The target was an HdeA/HdeB family protein from Rhodobacterales.

Target sequence: MTRIALALLLLATPALAQETKEASCGYQAQVIRAIQEARMDRVKLRDVMKVIVASNPPWPANYSKAIPTYAPWVYDQKMRDLRKTDLGTSFEQQCLEQWELIQEQQKQLGN

Starting nanobody, numbered sequentially along the chain: EVQLVESGGGVVQPGGSLRLSCVASRIISSSNAMAWYRQTPGNQRDWLATILPLNIGVYADSVKGRFTVSRDNAKNTVYLQMNSLRPEDTALYYCRDVDGDYWGQGTLVTVSS

Backbone model:
Amino acid sequence: MTRIALALLLLATPALAQETKEASCGYQAQVIRAIQEARMDRVKLRDVMKVIVASNPPWPANYSKAIPTYAPWVYDQKMRDLRKTDLGTSFEQQCLEQWELIQEQQKQLGN
Amino acid sequence: EVQLVESGGGVVQPGGSLRLSCVASRIISSSNAMAWYRQTPGNQRDWLATILPLNIGVYADSVKGRFTVSRDNAKNTVYLQMNSLRPEDTALYYCRDVDGDYWGQGTLVTVSS
Repeated sequence: MTRIALALLLLATPALAQETKEASCGYQAQVIRAIQEARMDRVKLRDVMKVIVASNPPWPANYSKAIPTYAPWVYDQKMRDLRKTDLGTSFEQQCLEQWELIQEQQKQLGN
Repeated sequence: EVQLVESGGGVVQPGGSLRLSCVASRIISSSNAMAWYRQTPGNQRDWLATILPLNIGVYADSVKGRFTVSRDNAKNTVYLQMNSLRPEDTALYYCRDVDGDYWGQGTLVTVSS
């Protein structure tokens, strides 16, 4: 949760000045859902970045840099599993649950 | 070409724990997605977990909360910590380099009273 004073200042500052784990995990989940949708539409892995960026996605533009990072994982899933599993929701839950560990591992392994 | 070698499999009782290791023959980037799969006889390989860049682990529902994937890039090693093991976890476990389409030979885990 952001500080109350910071929340009031956010009315006067850029929307991306402060990001919570909820916002970060949520945007990344949106990216993953878009990749899953593209694969179910038979977009080739090499084209998925261009197709998604061209759709004018709703997340802050810097999150689009994660598309090549997540796309191989989404394209590695069986199509039947993609039809029944929302990978974005699964990612978001695990991102939120693992947030503190992820941040500590980044600091320790940020090689 | 990357060679992946799994280890750490064995026989454990239900409720027990094992830690599997997957050592890569070449340096793998922290930006690579590395995954664990398992296979029982007569079935396709089932995805279990993937460690994504930023060391985010994602998990199949069947193992969420019991298994943890991690990596040590200095040792070119990916781990699968398996806790609260059940008889249905008995399988041959494979490591996979998702980006390069490489598989290990597998390590056997048997959960049996």

All structures and effects described here were computed predictions, and none was measured in the laboratory.

## Step 1: Position 56

Valine in place of Ile56, in the binder's CDR2 loop, weakened predicted binding relative to the starting design, which served as the initial reference. The isoleucine had rested against Phe91 and Ile102 of the target, whereas the variant could not be placed with confidence. Valine is shorter by one carbon and may have covered this hydrophobic patch less well. Ile56 was retained.

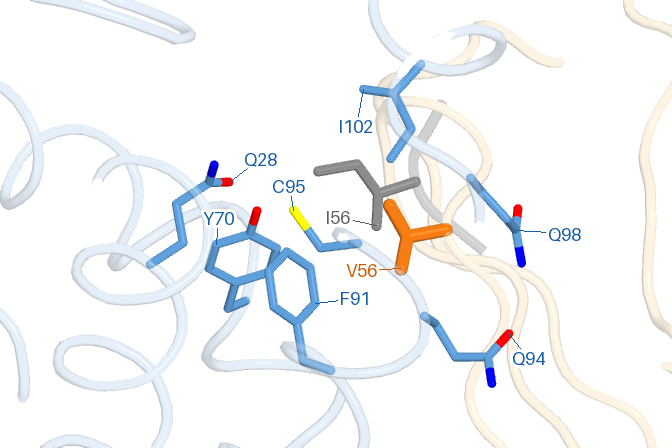
Valine in place of Ile56, with the old side chain in gray, the new one in orange and target residues, including Phe91 and Ile102, in blue. Each close-up shows one of several predicted models, with close polar atoms joined by dashes; the description keeps to bonds found in a majority of the models.

## Step 2: Position 57

With phenylalanine in place of Gly57 in CDR2, predicted binding fell. In the reference, the glycine backbone formed a hydrogen bond to the target's Gln98. No reliable arrangement emerged for the variant, but a bulky ring could plausibly have hindered that close approach or restricted the shape of the loop. The substitution was discarded.

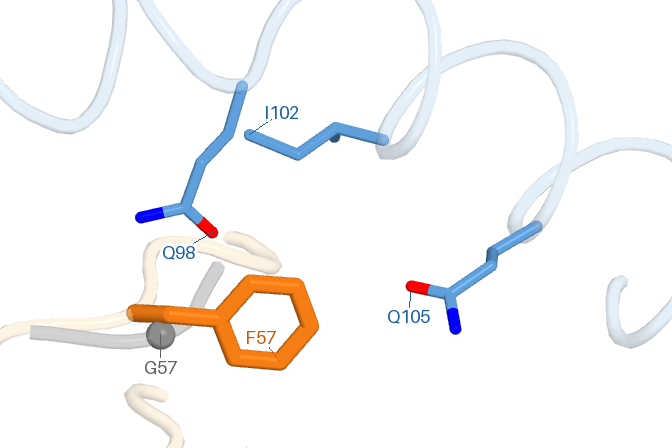
Phenylalanine in place of Gly57, laid onto the earlier design's pose beside target residues Gln98, Ile102 and Gln105.

## Step 3: Position 99

Leucine in place of Asp99, in CDR3, left modelled binding about where it had been. The aspartate had only grazed the target's Pro72, and leucine settled against that nonpolar ring. Elsewhere, however, the salt bridge between binder Asp46 and target Lys78 was lost. The gain and the loss may have offset each other, and the reference was kept.

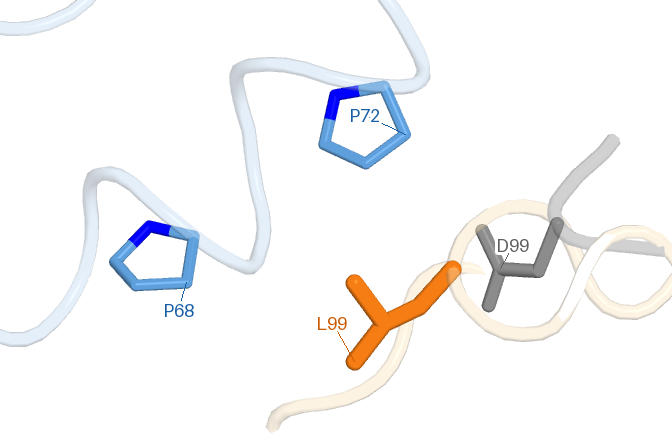
Leucine in place of Asp99, shown with Pro68 and Pro72 of the target.

## Step 4: Position 58

Predicted affinity was reduced by glutamine in place of Val58. This CDR2 valine had lain against the aromatic rings of the target's Trp73 and Phe91. The variant's position on the target was uncertain, although a longer side chain ending in a polar amide would be expected to suit that surface less well than a compact hydrocarbon. Valine stayed.

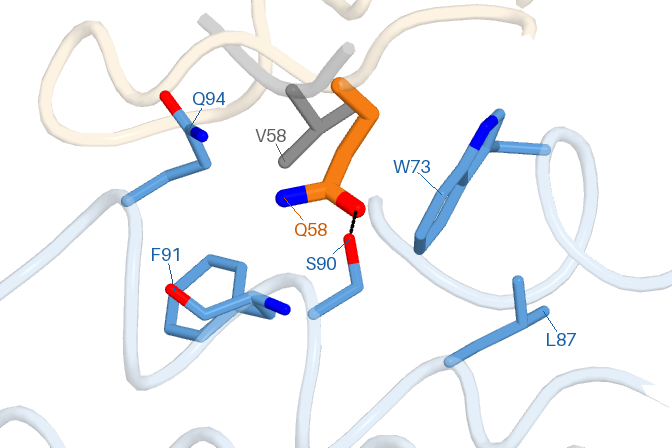
Glutamine in place of Val58, near target residues Trp73, Phe91 and Gln94.

## Step 5: Position 52

Isoleucine in place of Leu52, also in CDR2, caused computed binding to deteriorate against the reference. Leucine had contacted Tyr70, Trp73 and Phe91 of the target, and its isomer gave no dependable model of the complex. Because the two residues match in size and are similarly hydrophobic, the likely cause was shape, with isoleucine branching closer to the backbone. The change was not adopted.

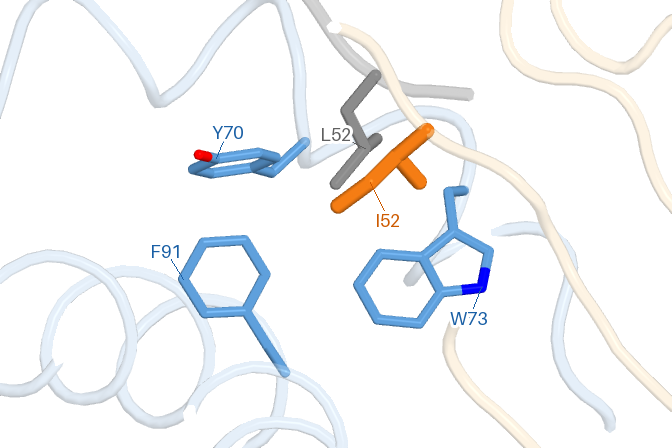
Isoleucine in place of Leu52, with the target's Tyr70, Trp73 and Phe91.

## Step 6: Position 59

With phenylalanine in place of Tyr59 at the end of CDR2, predicted binding declined. Tyrosine had leaned on the target's Gln94 and hydrogen-bonded to it through the backbone. Phenylalanine lacks only the hydroxyl and could in principle have done both, yet the variant was not confidently positioned. The contacts did not explain this result, and Tyr59 was kept.

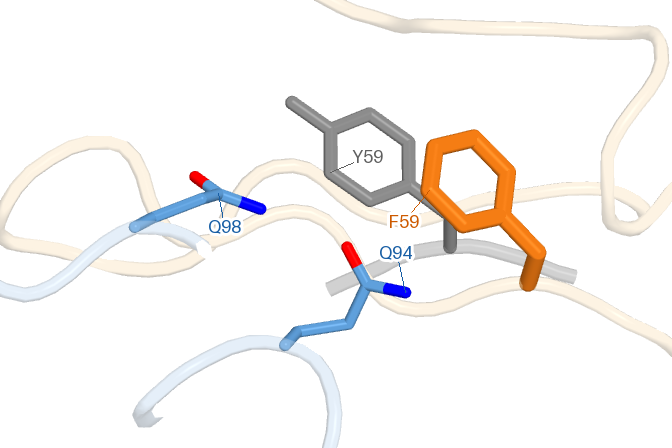
Phenylalanine in place of Tyr59, beside target residues Gln94 and Gln98.

## Step 7: Positions 50 and 57

Valine in place of Thr50, together with aspartate in place of Gly57, sent modelled binding sharply down. In the reference CDR2, Thr50 sat against the target's Trp73 and the Gly57 backbone bonded to target Gln98. The variant had no well-defined binding mode. It had lost a hydroxyl at one site and acquired a charged side chain at the other, and the two effects could not be separated. Neither substitution was carried forward.

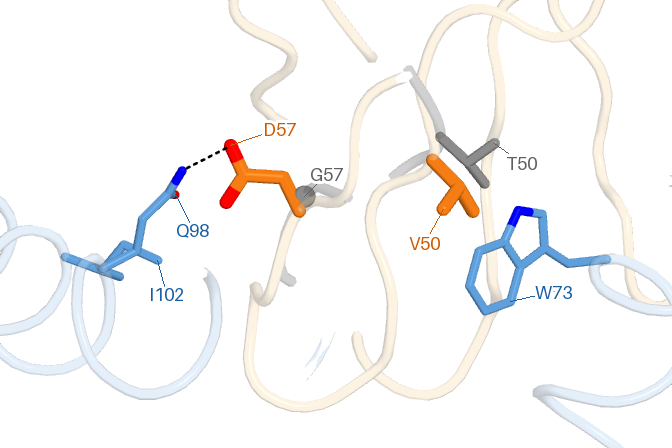
Valine in place of Thr50 and aspartate in place of Gly57, with target residues Trp73, Gln98 and Ile102.

## Step 8: Position 58

Expected affinity was lower with tyrosine in place of the binder's Val58. An aromatic ring might seem a natural partner for Trp73 and Phe91, the target residues that valine touched, but no trustworthy placement of the variant was obtained. Tyrosine was probably too large for the space that valine occupied, and the reference stood.

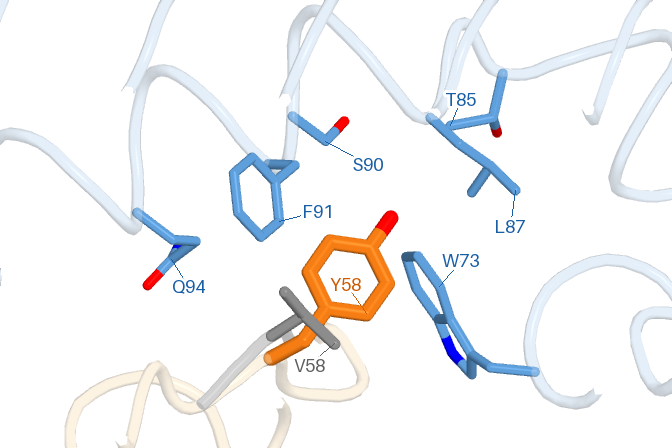
Tyrosine in place of Val58, among target residues including Trp73, Leu87, Ser90 and Phe91.

## Step 9: Position 58

Lysine in place of the binder's Val58 made predicted binding far weaker than that of the reference. The model was too uncertain to show what replaced valine's contacts with target Trp73 and Phe91. Lysine adds both length and charge, and the cost of removing water from its amino group may explain why it fared worse than glutamine or tyrosine. It was set aside.

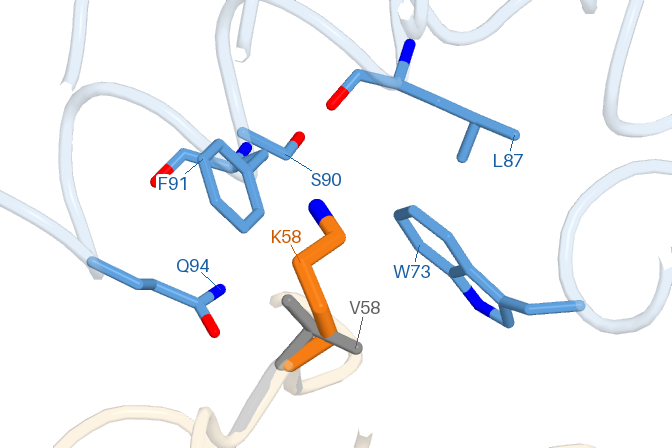
Lysine in place of Val58, laid onto the earlier design's pose near the target's Trp73, Phe91 and Gln94.

## Step 10: Position 58

With isoleucine in place of the binder's Val58, computed binding fell. Isoleucine preserves the branching and hydrophobicity of valine and adds a single carbon, yet this variant also lacked a reliable fit. Polarity alone therefore could not account for the losses at this position, and the site against target Trp73 and Phe91 appeared to be sensitive to size. Val58 remained.

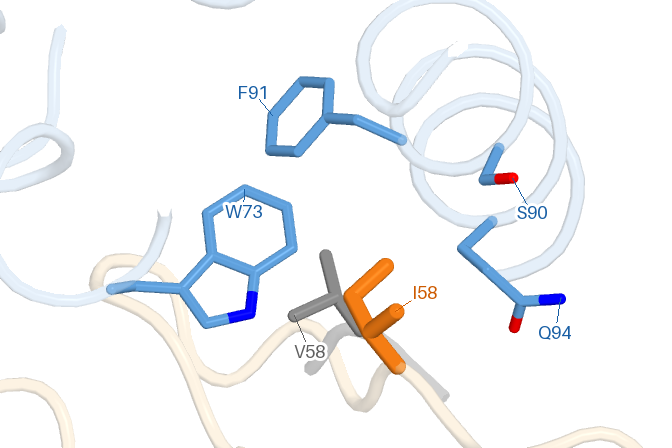
Isoleucine in place of Val58, with target residues Trp73, Ser90, Phe91 and Gln94.

## Step 11: Position 56

Phenylalanine in place of Ile56 in CDR2 raised predicted binding greatly. The ring kept isoleucine's contacts with the target's Phe91 and Ile102 and also reached Gln98. The binder shifted on the target, so that its framework Tyr37 gained a hydrogen bond to the backbone of target Asp76, while its Leu52 drew away from target Trp73 and Phe91.

Taken with the loss seen for valine, this suggested that the patch rewarded a broader hydrophobic surface than isoleucine offered, although the repositioning may also have contributed. The Phe56 variant became the reference.

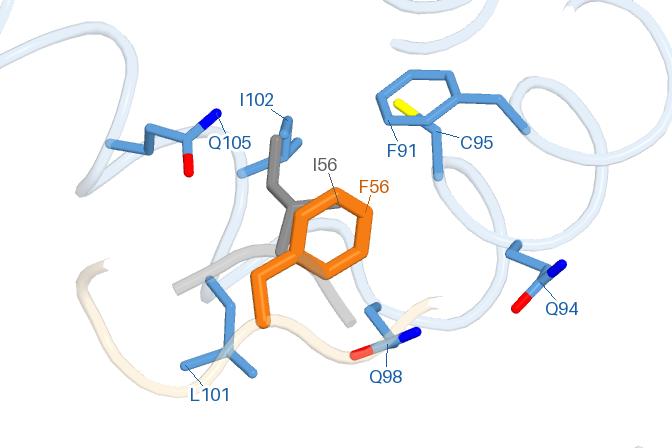
Phenylalanine in place of Ile56, with target residues including Phe91, Gln98 and Ile102.

## Step 12: Position 52

Modelled affinity was greatly reduced by isoleucine in place of Leu52, now in the binder carrying Phe56. Both side chains lay against the target's Tyr70, so the contacts offered no explanation. The agreement with step 5 nevertheless suggested that branching next to the backbone was poorly tolerated at this point in CDR2. Leucine was retained.

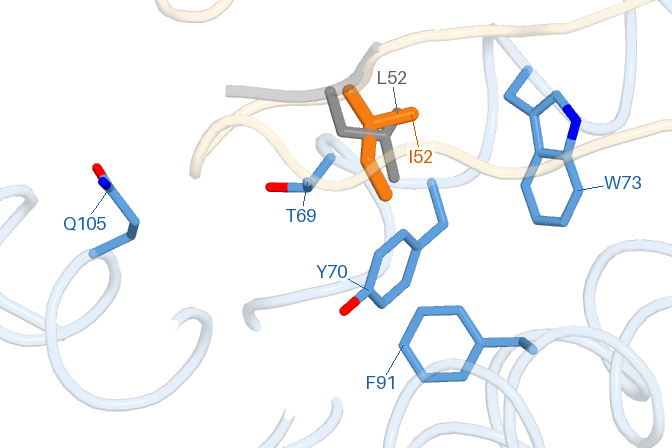
Isoleucine in place of Leu52, near the target's Thr69, Tyr70 and Trp73.

## Step 13: Position 58

Phenylalanine in place of the binder's Val58 caused a large deterioration in predicted binding. The ring still met target Trp73 and Phe91 and extended to Ser90 and Gln94, but the binder moved. Its Tyr37 lost the hydrogen bond to the backbone of target Asp76, and its Trp47 and Arg96 no longer nestled against target Gln77 and Asp76, respectively. Extra local contact thus seemed to come at the expense of the wider interface, and the substitution was dropped.

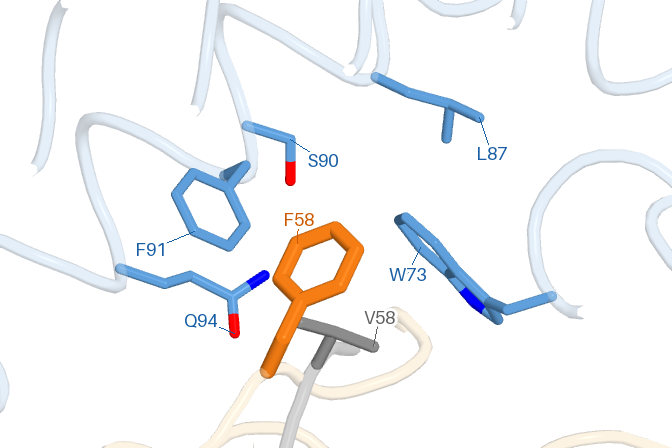
Phenylalanine in place of Val58, with target residues Trp73, Ser90, Phe91 and Gln94.

## Step 14: Position 55

With leucine in place of Asn55 in CDR2, computed binding decreased. Asparagine had made only marginal contact with the target's Gln98, whereas leucine lay against target Gln105, and binder Asp99 closed onto target Pro72. These added contacts did not account for the decline. Asparagine often suits tight turns, so an effect on loop shape was possible. Asn55 was kept.

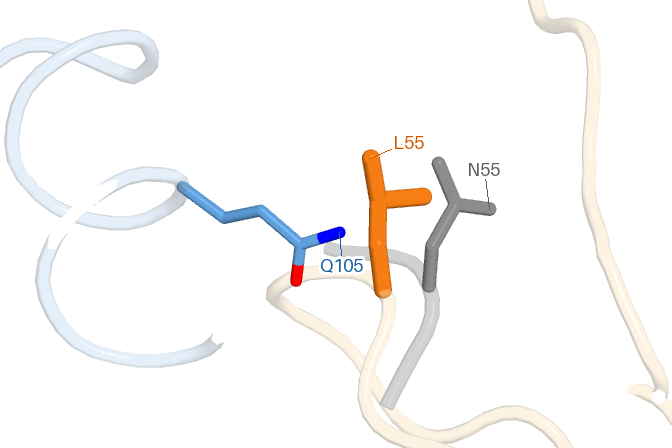
Leucine in place of Asn55, beside Gln105 of the target.

## Step 15: Positions 54 and 99

Predicted binding went up with isoleucine in place of Leu54 in CDR2 and asparagine in place of Asp99 in CDR3. Leu54 had rested on the target's Gln105, while Ile54 only brushed target Tyr70. Asn99 sat against target Pro72, which the aspartate had scarcely reached.

A neutral amide may be easier than a carboxylate to accommodate beside proline. However, leucine had also removed the charge and made this contact in step 3, without a net benefit, and neither of the present substitutions was tested alone. The gain could be assigned only to the pair, and both entered the reference.

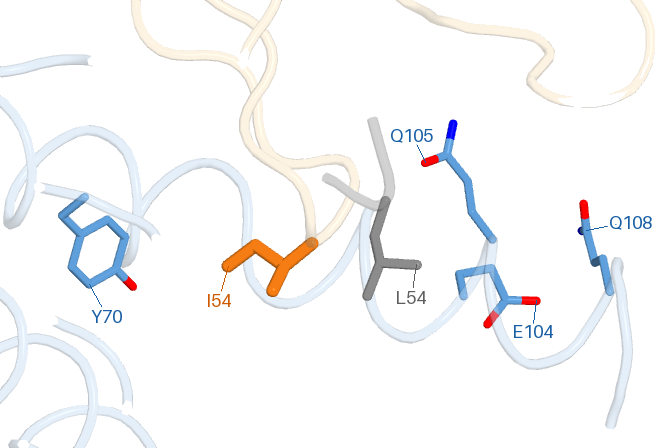
Isoleucine in place of Leu54, with target residues including Tyr70 and Gln105.

## Step 16: Positions 56 and 57

Expected affinity was much reduced by tryptophan in place of Phe56 combined with threonine in place of Gly57. In the reference, binder Phe56 now touched the target's Phe91, Gln94, Cys95, Gln98 and Ile102. In the shifted complex, tryptophan lay among target Ile32, Tyr70, Trp73, Leu87, Ser90, Phe91 and Gln94, with a hydrogen bond to Ser90. The backbone bond from binder position 57 switched from target Gln98 to Gln94.

Nearby, binder Thr50 gained a hydrogen bond to target Trp73, and binder Pro53 and Ile54 met target Tyr70 and Cys95, respectively. The framework, however, lost the bond from Tyr37 to the backbone of target Asp76, along with the Arg45 backbone bond and the Asp46 salt bridge to target Lys78. The enlarged CDR2 may have found room only by displacing these polar anchors. Neither substitution could be blamed alone, and both were rejected.

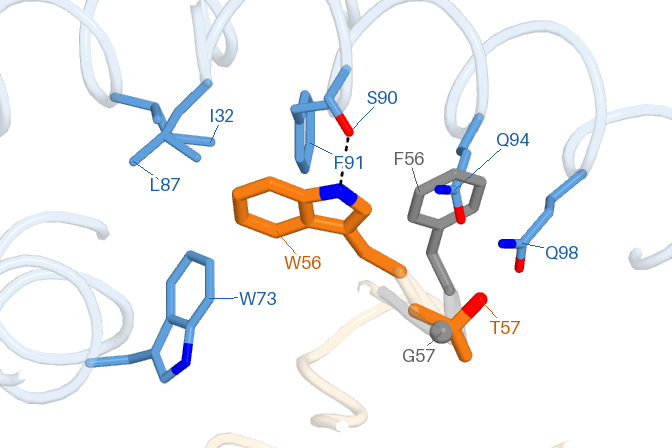
Tryptophan in place of Phe56 and threonine in place of Gly57, with the old binder laid onto the new pose near target Trp73, Ser90, Phe91 and Gln94.

## Step 17: Positions 53 and 57

Valine in place of Pro53, with aspartate in place of Gly57, left predicted binding far below that of the reference. These CDR2 residues had supplied a contact with target Thr69 and the backbone bond to target Gln98, and the variant could not be reliably placed. Either the loss of proline's rigidity or the addition of a charged side chain might have disturbed the loop. Every variant lacking Gly57 had fared poorly, which made the aspartate a plausible contributor. Neither change was kept.

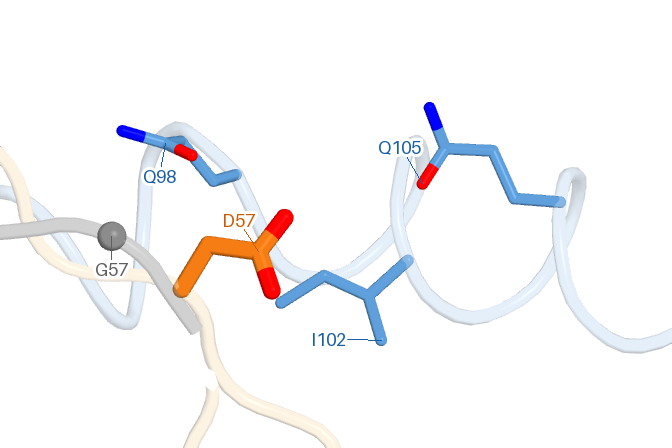
Aspartate in place of Gly57, with target residues Gln98, Ile102 and Gln105.

## The resulting design

The best design was that of step 15, which carried Ile54, Phe56 and Asn99. Its interface was modelled with confidence, and its predicted binding was far better than that of the starting nanobody.

Final sequence: EVQLVESGGGVVQPGGSLRLSCVASRIISSSNAMAWYRQTPGNQRDWLATILPINFGVYADSVKGRFTVSRDNAKNTVYLQMNSLRPEDTALYYCRDVNGDYWGQGTLVTVSS

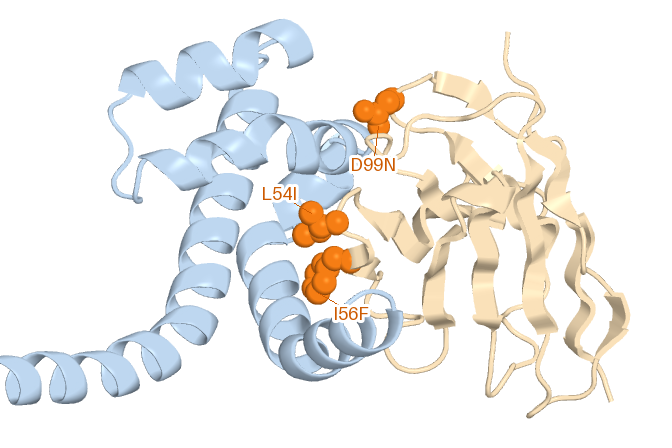
The whole final complex, with the target in pale blue, the binder in pale orange and the side chains that differ from the start as orange spheres.

The predictions favored a binder whose CDR2 fitted closely over the helical surface formed by the target's Tyr70, Trp73, Phe91 and Ile102. Binder position 56 was best served by phenylalanine, with smaller aliphatic residues doing less well and tryptophan faring poorly in its only test, alongside Thr57. Position 58 called for a small hydrophobic side chain, and valine outperformed every larger replacement, whether aliphatic, aromatic, polar or charged. Glycine was preferred at 57, leucine over isoleucine at 52, and tyrosine over phenylalanine at 59. At the margins, asparagine was preferred to leucine at 55, and Ile54 and Asn99 were favored as a pair.

Around this core, the favored design held target Asp76 through binder Tyr37 and Arg96, target Lys78 through binder Arg45 and Asp46, and target Glu97 through binder Lys64. The binder's Trp47 and Val98 covered target Trp73 and Pro72, respectively. These positions were never varied, so their importance was inferred from the models alone. The predictions argued chiefly against adding bulk or charge at binder positions 57 and 58, against assuming that conservative substitutions in CDR2 were harmless, and against gaining local contact at the cost of the polar links to the target's Asp76 and Lys78.